# A nanobody against a YgiT-type zinc finger protein

A tryptophan on a short strand marks this binding site, with a proline-containing loop, a strand bearing a phenylalanine, and a helix with two acidic side chains nearby. The target is a bacterial YgiT-type zinc finger domain-containing protein, possibly just one domain of it, and the binder is a nanobody of 112 residues.

Target sequence: MKITKSHNLCPLCGGTKKKGKTIFAVDLGFGVVVVREVPATVCSQCGADWIGDSVAKKLEKIVEEARKRHNLVEVMSLSK

Starting nanobody: EVQLVESGGGLVQAGGSLRLSCVASGINLFFYNVAWYRQPPGNERDWVATIYLDRIYYADSVKGRFTVSRDNAKNTLYLQMNSLEPEDTATYYCWDHQRDIWGQGTLVTVSS

A model of the two together, with the target as the first chain:
């Protein structure tokens, strides 16, 4: 089984991934959550972004808390 | 532990359709990037399609013919393959690149 060797290469197109930021949004039905300044690696060729597991866990927690609050719109930033 | 199990492969005539499934356990597919790949006989694995958070990406060779989707309640990725061609013959895998975990694959054979 041949696996993409470098974490620096985009598995979609083979382009170089660079550190960057992205936006995550989800519609929960009762409201919308938008999280800006999400750390990611972004492919310079195709624009696909990749979020690491630790950031994904933060997003899961944010969504879980947003479900409890039931606000119509929440917008936040992961940057300071 | 993360596991990925593909199914839905089979023999189909050119022009036909199939729907593949990738059932995941141990991860929430909405938040974690799992993609469809395929390995044609005697060739390397090629990326096919990804649905990731609120993003959807396709390889140029399958655009307009394949549709990727996700059922969050079943924690399952789908690949709807339409207008199949003999060059689509391959073993199809789903792959969690963060953890470097592959499913066992499901064989799709498209006869001319």
């Amino acid at each position: 089984m041949k696996i993409t060797k470098s974490h620096n290469l985009c598995p979609l197109c083979g382009g170089t991934k660079k550190k960057g930021k992205t936006i995550f949004a989800v519609d929960l039905g009762f409201g919308v959550v938008v999280v800006r300044e999400v750390p990611a690696t972004v492919c310079s060729q195709c624009g696909a972004d990749w979020i690491g597991d630790s950031v994904a866990k933060k997003l899961e927690k944010i969504v879980e808390e947003a479900r409890k609050r039931h606000n119509l719109v929440e917008v936040m930033s992961l940057s300071k | 532990e993360v596991q990925l199990v593909e199914s839905g492969g089979g023999l189909v005539q050119a022009g036909g359709s199939l729907r593949l499934s990738c059932v995941a356990s141990g991860i929430n597919l909405f938040f974690y990037n799992v993609a469809w790949y395929r390995q044609p006989p005697g060739n390397e694995r090629d990326w096919v399609a990804t649905i990731y958070l609120d993003r959807i990406y396709y390889a140029d060779s399958v655009k307009g013919r394949f549709t990727v989707s996700r059922d969050n309640a079943k924690n399952t990725l789908y690949l709807q393959m339409n207008s199949l061609e003999p060059e689509d013959t391959a073993t199809y895998y789903c792959w969690d690149h963060q953890r470097d975990i592959w499913g066992q694959g499901t064989l799709v054979t498209v006869s001319s």

All structures and binding changes here come from a model's prediction of each variant's interface, and none is measured. Residues are numbered sequentially along each chain, without an antibody numbering scheme. Substitutions are always in the binder, and each design is built on the running best and compared with it.

## The binding loops around the target's W50

Design 1. True or false: F30L/Y32M/Y52D/L53M weakens predicted binding?

Result: True, by a wide margin, and the starting nanobody remains the running best. In its CDR1, F30 rests on the target's F24 and V26, while Y32 touches the helix and hydrogen bonds to the target's E60. In CDR2, Y52 covers the target's W50 and I51, and L53 meets its F24 and I51. The variant has no reliable placement on the target. Removing three aromatic rings probably costs much of the packing, but no single substitution can be blamed.

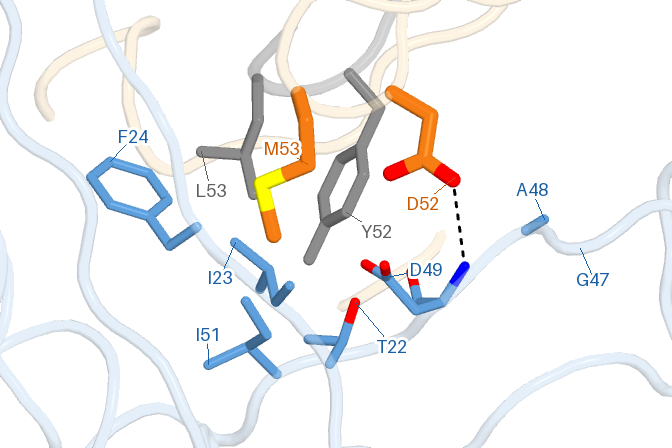
Y52D/L53M near the target's F24, D49 and I51, with old side chains in gray, new ones in orange and target residues in blue. The close-ups each come from a single predicted structure, whose polar contacts are dashed; only those that persist from model to model count as bonds in the text.

Design 2. Would L53R/I56T/H97Y/R99K be a step backward for predicted binding?

Result: No, it is a step forward, and all four substitutions enter the running best. In CDR3, H97 only grazes the target's P11, whereas Y97 lies against P11 and W50 and hydrogen bonds to K17. The binder's K99 keeps the salt bridge to the target's D53 and adds packing there. In CDR2, R53 retains the target's F24 but gives up I51, and position 56 makes no lasting contact in either form. The binder's Y32 also switches its hydrogen bond from the target's E60 to D53. The larger ring at 97 is a plausible contributor, though this design cannot divide the credit.

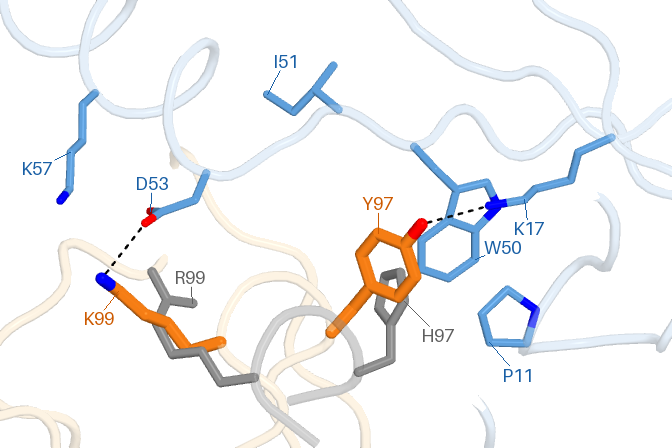
H97Y/R99K with the target's P11, K17, W50 and D53.

Design 3. Which tag fits the predicted binding of R53Q: better, worse or tie?

Result: Tie, so the running best keeps R53. Arginine and glutamine at this CDR2 position both lean on the target's F24. Each has a stretch of carbon chain to lay against a ring, which suggests that the positive charge matters little here.

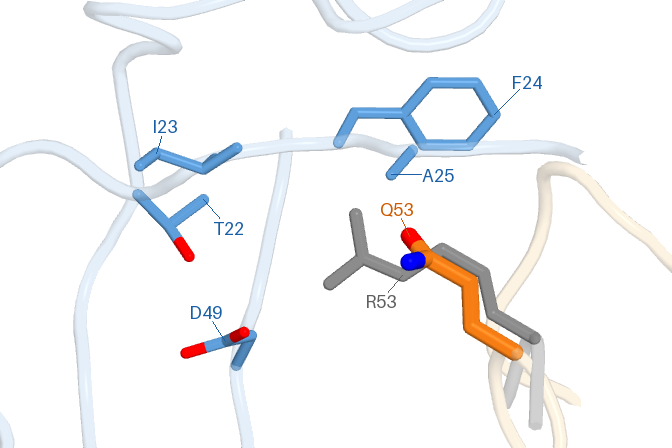
R53Q beside the target's I23, F24 and A25.

## The target's helix and the edge of CDR2

Design 4. True or false: K99R is predicted to make the nanobody a weaker binder?

Result: True, and K99 stays. Both side chains form a salt bridge with the target's D53 and lie near its like-charged K57, but only lysine also packs against D53. The framework's Y37 loses touch with the target's I3 as well. With charge unchanged, the difference may lie in how lysine's slimmer tip fits at the start of the helix.

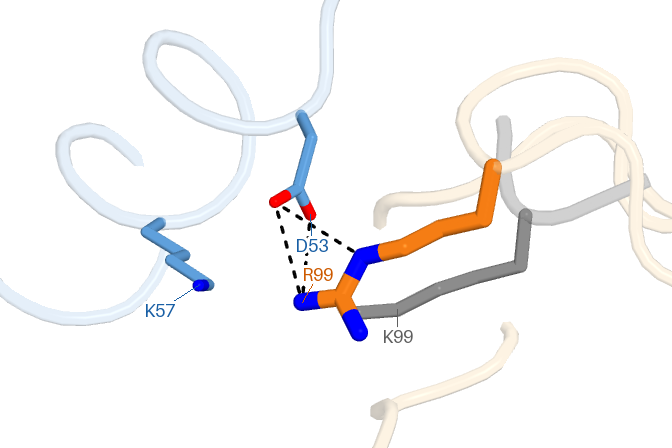
K99R with the target's D53 and K57.

Design 5. Does the model see F31Y as a step backward?

Result: No, predicted binding improves, and Y31 joins the running best. Either ring at this CDR1 position sits against the target's F24 and the helix residues L59, E60 and V63. A hydroxyl may suit a patch that mixes nonpolar groups with a glutamate, but no new hydrogen bond appears, so the contacts leave the gain unexplained.

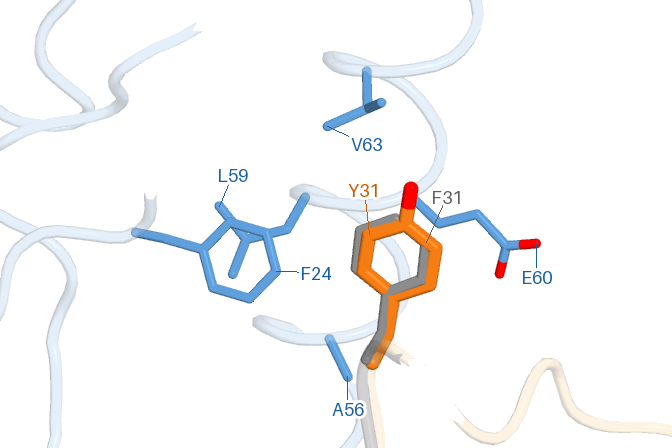
F31Y among the target's F24, L59, E60 and V63.

Design 6. Is D54E better, worse or a tie in the prediction?

Result: Worse, so D54 is kept. Neither acid holds a contact with the target, although the binder's nearby Y57 loses its packing on the target's A48. The extra methylene might alter the CDR2 turn, but direct contacts give no explanation.

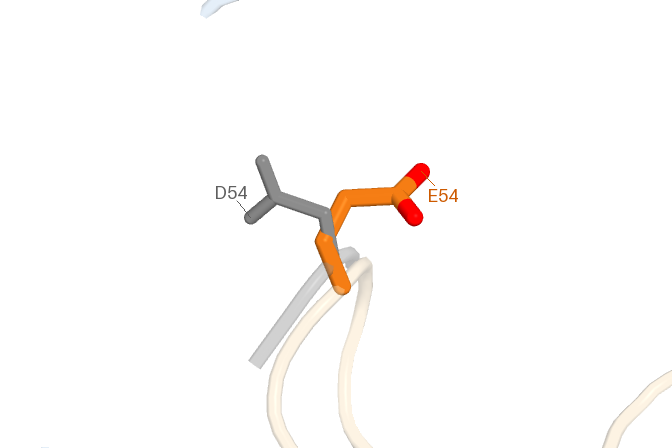
D54E, with no target residue close enough to be drawn.

## CDR1 and CDR2 across the helix and strands

Design 7. True or false: Y31F/Y32F/T50Y/R55K lowers the expected affinity?

Result: True, sharply, and none of the four is kept. The model can no longer place the binder with confidence. In the running best, Y31 spans the target's F24 and helix, and Y32 hydrogen bonds to its D53, which phenylalanine's side chain cannot do. The binder's T50 touches the target's L12, where tyrosine may be too bulky, while R55 only brushes the target's G47 and D49. Several causes are possible, and they are not separated here.

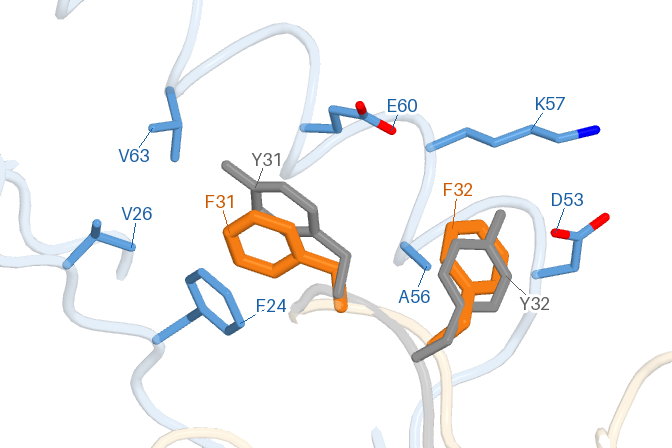
Y31F/Y32F near the target's F24, D53, A56 and E60, with the variant laid onto the earlier design's pose.

Design 8. Would N28K/N33H/Y52G/R55N set predicted binding back?

Result: Yes, a long way, and the running best stands. The binder's K28 trades a hydrogen bond to the target's E60 for salt bridges with E60 and E64. H33 keeps asparagine's contact with the target's W50 and adds a hydrogen bond to the D49 backbone. However, glycine at binder position 52 gives up the tyrosine's packing on the target's I51, and N55 holds no contact. The missing ring is a reasonable suspect, unproven among four changes, and the new salt bridges do not rescue the design.

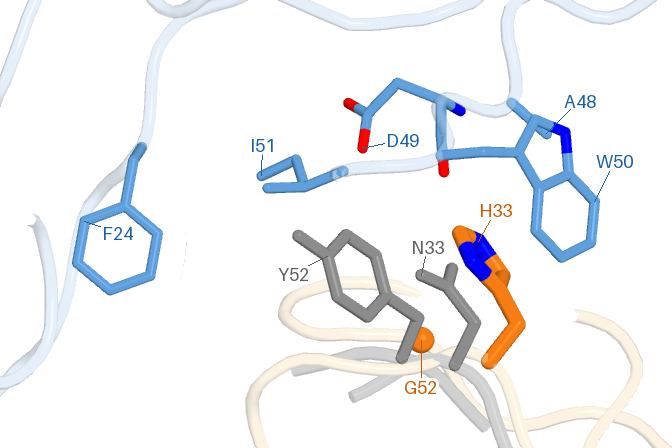
N33H/Y52G beside the target's D49, W50 and I51.

## The flanks of the site: the target's D53 and L12

Design 9. How would you tag K99H for predicted binding: better, worse or tie?

Result: Worse, by a large margin, and K99 remains. Histidine still touches the target's D53, but a hydrogen bond replaces the salt bridge. Elsewhere, the binder's Y52 gains contact with the target's D49, while Y31 loses its V63. Histidine is shorter and mostly neutral. Since arginine causes a smaller setback, the position seems to need positive charge first and lysine's shape second.

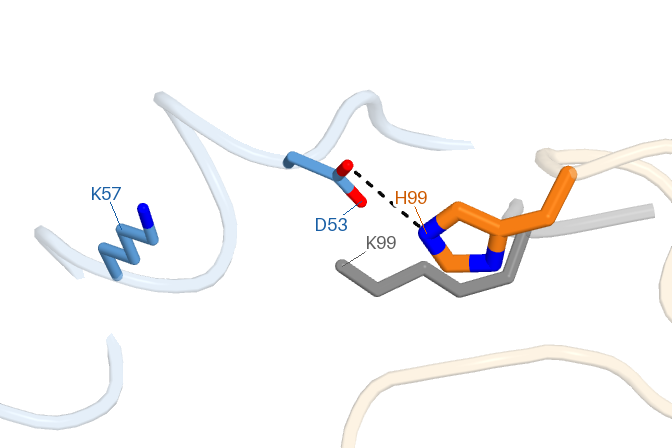
K99H with the target's D53 and K57.

Design 10. True or false: Y57P gives a weaker binder in the model?

Result: True, much weaker, so Y57 stays. This CDR2 tyrosine rests on the target's L12 and A48, and with proline no dependable pose emerges. Proline removes the aromatic surface, lacks a backbone NH and restricts the chain, so either lost packing or a distorted binder could be responsible.

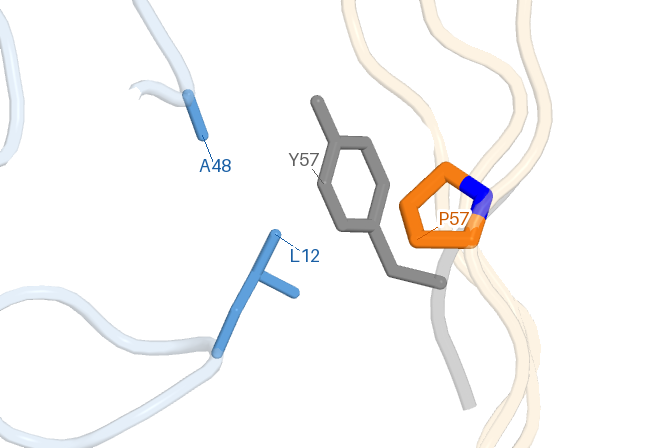
Y57P near the target's L12 and A48.

## The surface between the target's P11 and F24

Design 11. Is N33I predicted to be a step backward?

Result: No, it is a step forward, and I33 enters the running best. Asparagine at this CDR1 position touches the target's W50, whereas isoleucine reaches both W50 and P11. A branched hydrocarbon probably suits these two rings better than a polar amide does. The pose also shifts, so the benefit may be spread out: the binder's Y31 picks up the target's I51 and A56 while leaving V63, and the framework's W47 leaves the target's L12.

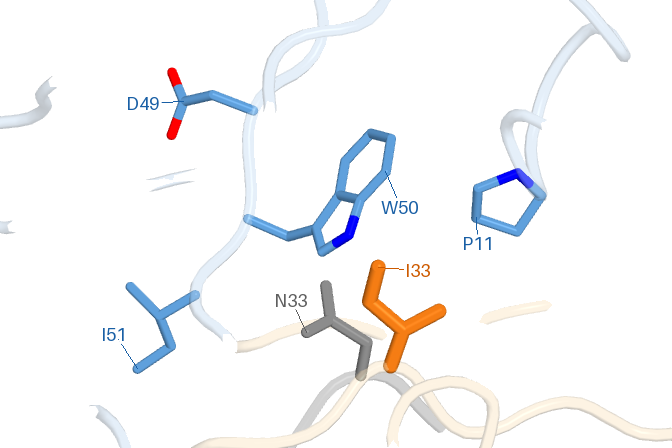
N33I with the target's P11, W50 and I51.

Design 12. Better, worse or tie: what does the model predict for Y31F alone?

Result: Far worse, and Y31 is retained. The tyrosine now contacts the target's F24, I51, A56, L59 and E60, while the phenylalanine variant has no trustworthy pose. The direction agrees with design 5, and the larger effect may reflect the shifted pose. The contacts still do not show why the hydroxyl matters.

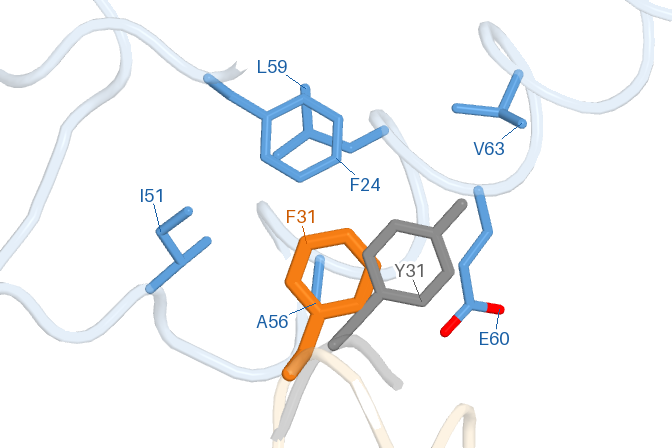
Y31F among the target's F24, I51, A56, L59 and E60.

Design 13. True or false: Y52K reduces predicted binding?

Result: True, greatly, so Y52 stays. This CDR2 tyrosine lies on the target's W50 and hydrogen bonds to the I51 backbone. With lysine, the model finds no convincing arrangement. A flexible, charged chain seems a poor replacement for a ring here, consistent with the losses in the combined designs that carry aspartate or glycine at this position.

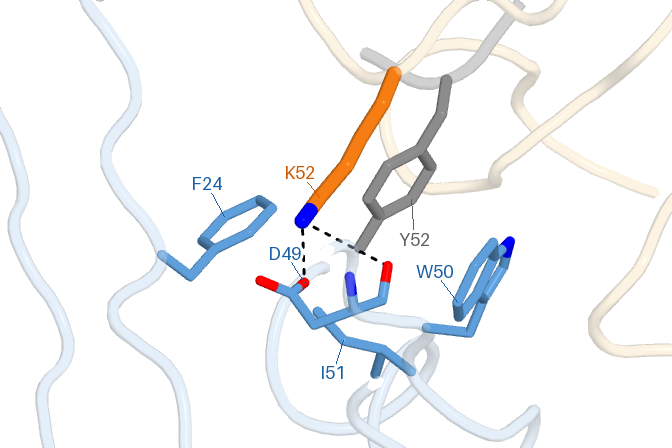
Y52K near the target's D49, W50 and I51.

## CDR3, CDR1 and the target's loops

Design 14. Would Y97H move expected binding backward?

Result: Yes, severely, and Y97 is kept. The tyrosine packs against the target's H7, P11 and W50 and hydrogen bonds to K17 and the backbone of H7 and L9. Histidine retains only P11, apparently lacking the reach for the rest. This single reversal supports a role for Y97 in the gain of design 2.

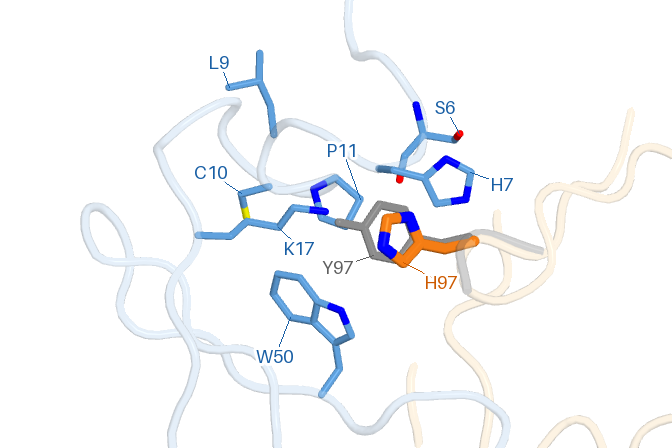
Y97H with the target's H7, L9, P11, K17 and W50.

Design 15. Which label does Y32R earn in the prediction: better, worse or tie?

Result: Much worse, so Y32 remains. The tyrosine covers the target's D53 and A56 and hydrogen bonds to D53, whereas the arginine variant cannot be positioned reliably. Arginine could in principle pair with that aspartate, but it removes the ring and may bring unwelcome charge near the binder's K99 and the target's K57.

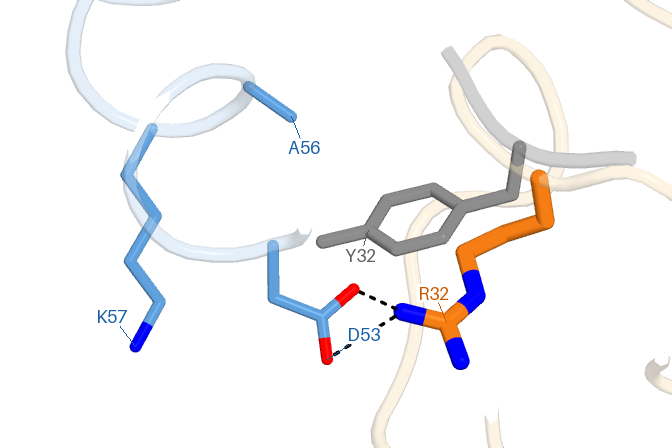
Y32R near the target's D53, A56 and K57.

Design 16. True or false: Q98N leaves the nanobody with weaker predicted binding?

Result: True, far weaker, and Q98 stays. This CDR3 glutamine hydrogen bonds to the backbone of the target's I51 and lies against its G52. With asparagine, no credible pose is found. The same amide on a chain one carbon shorter may simply fail to reach the backbone.

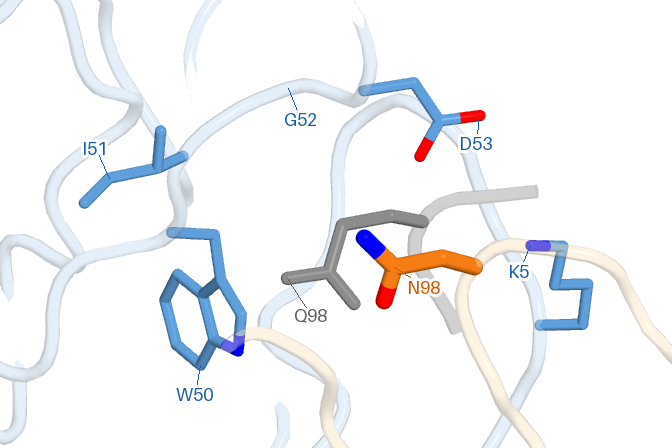
Q98N beside the target's W50, I51 and G52.

## The whole interface

The best design overall is design 11, carrying F31Y/N33I/L53R/I56T/H97Y/R99K. It is predicted to bind far better than the starting nanobody, and its interface is modelled with confidence.

Final nanobody: EVQLVESGGGLVQAGGSLRLSCVASGINLFYYIVAWYRQPPGNERDWVATIYRDRTYYADSVKGRFTVSRDNAKNTLYLQMNSLEPEDTATYYCWDYQKDIWGQGTLVTVSS

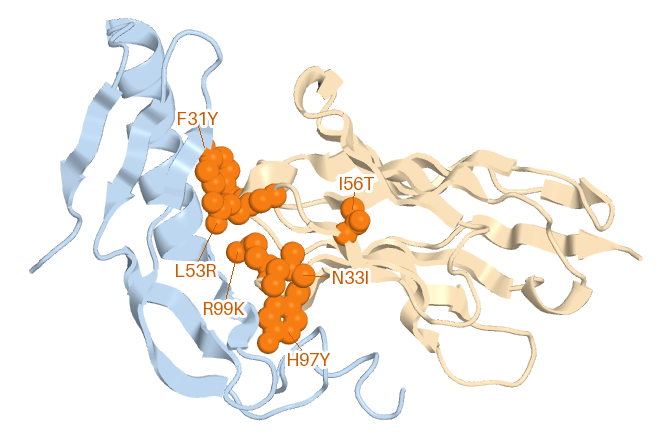
The whole final complex, with the target in pale blue, the binder in pale orange and the side chains that differ from the start as orange spheres.

## What this target wants from a binder

The predictions favor nonpolar and aromatic cover over the target's W50 and P11. The binder supplies it with isoleucine at 33 and tyrosines at 52 and 97, and those tyrosines also hydrogen bond to the target's backbone. Glutamine at binder position 98 appears to have the length needed to reach the backbone of the target's I51.

Along the helix, the predictions favor tyrosines at binder positions 31 and 32, and lysine at 99 to pair with the target's D53. Tyrosine at binder position 57 covers the target's L12, though only proline is tested against it. Binder position 53, beside the target's F24, accepts arginine or glutamine about equally.

The predictions argue against replacing the rings at binder positions 32 and 52 with charged chains, shortening 97 or 98, and removing the charge at 99. Even conservative substitutions such as Y31F, K99R and D54E cost predicted binding, so similar chemistry is no guarantee of a similar fit.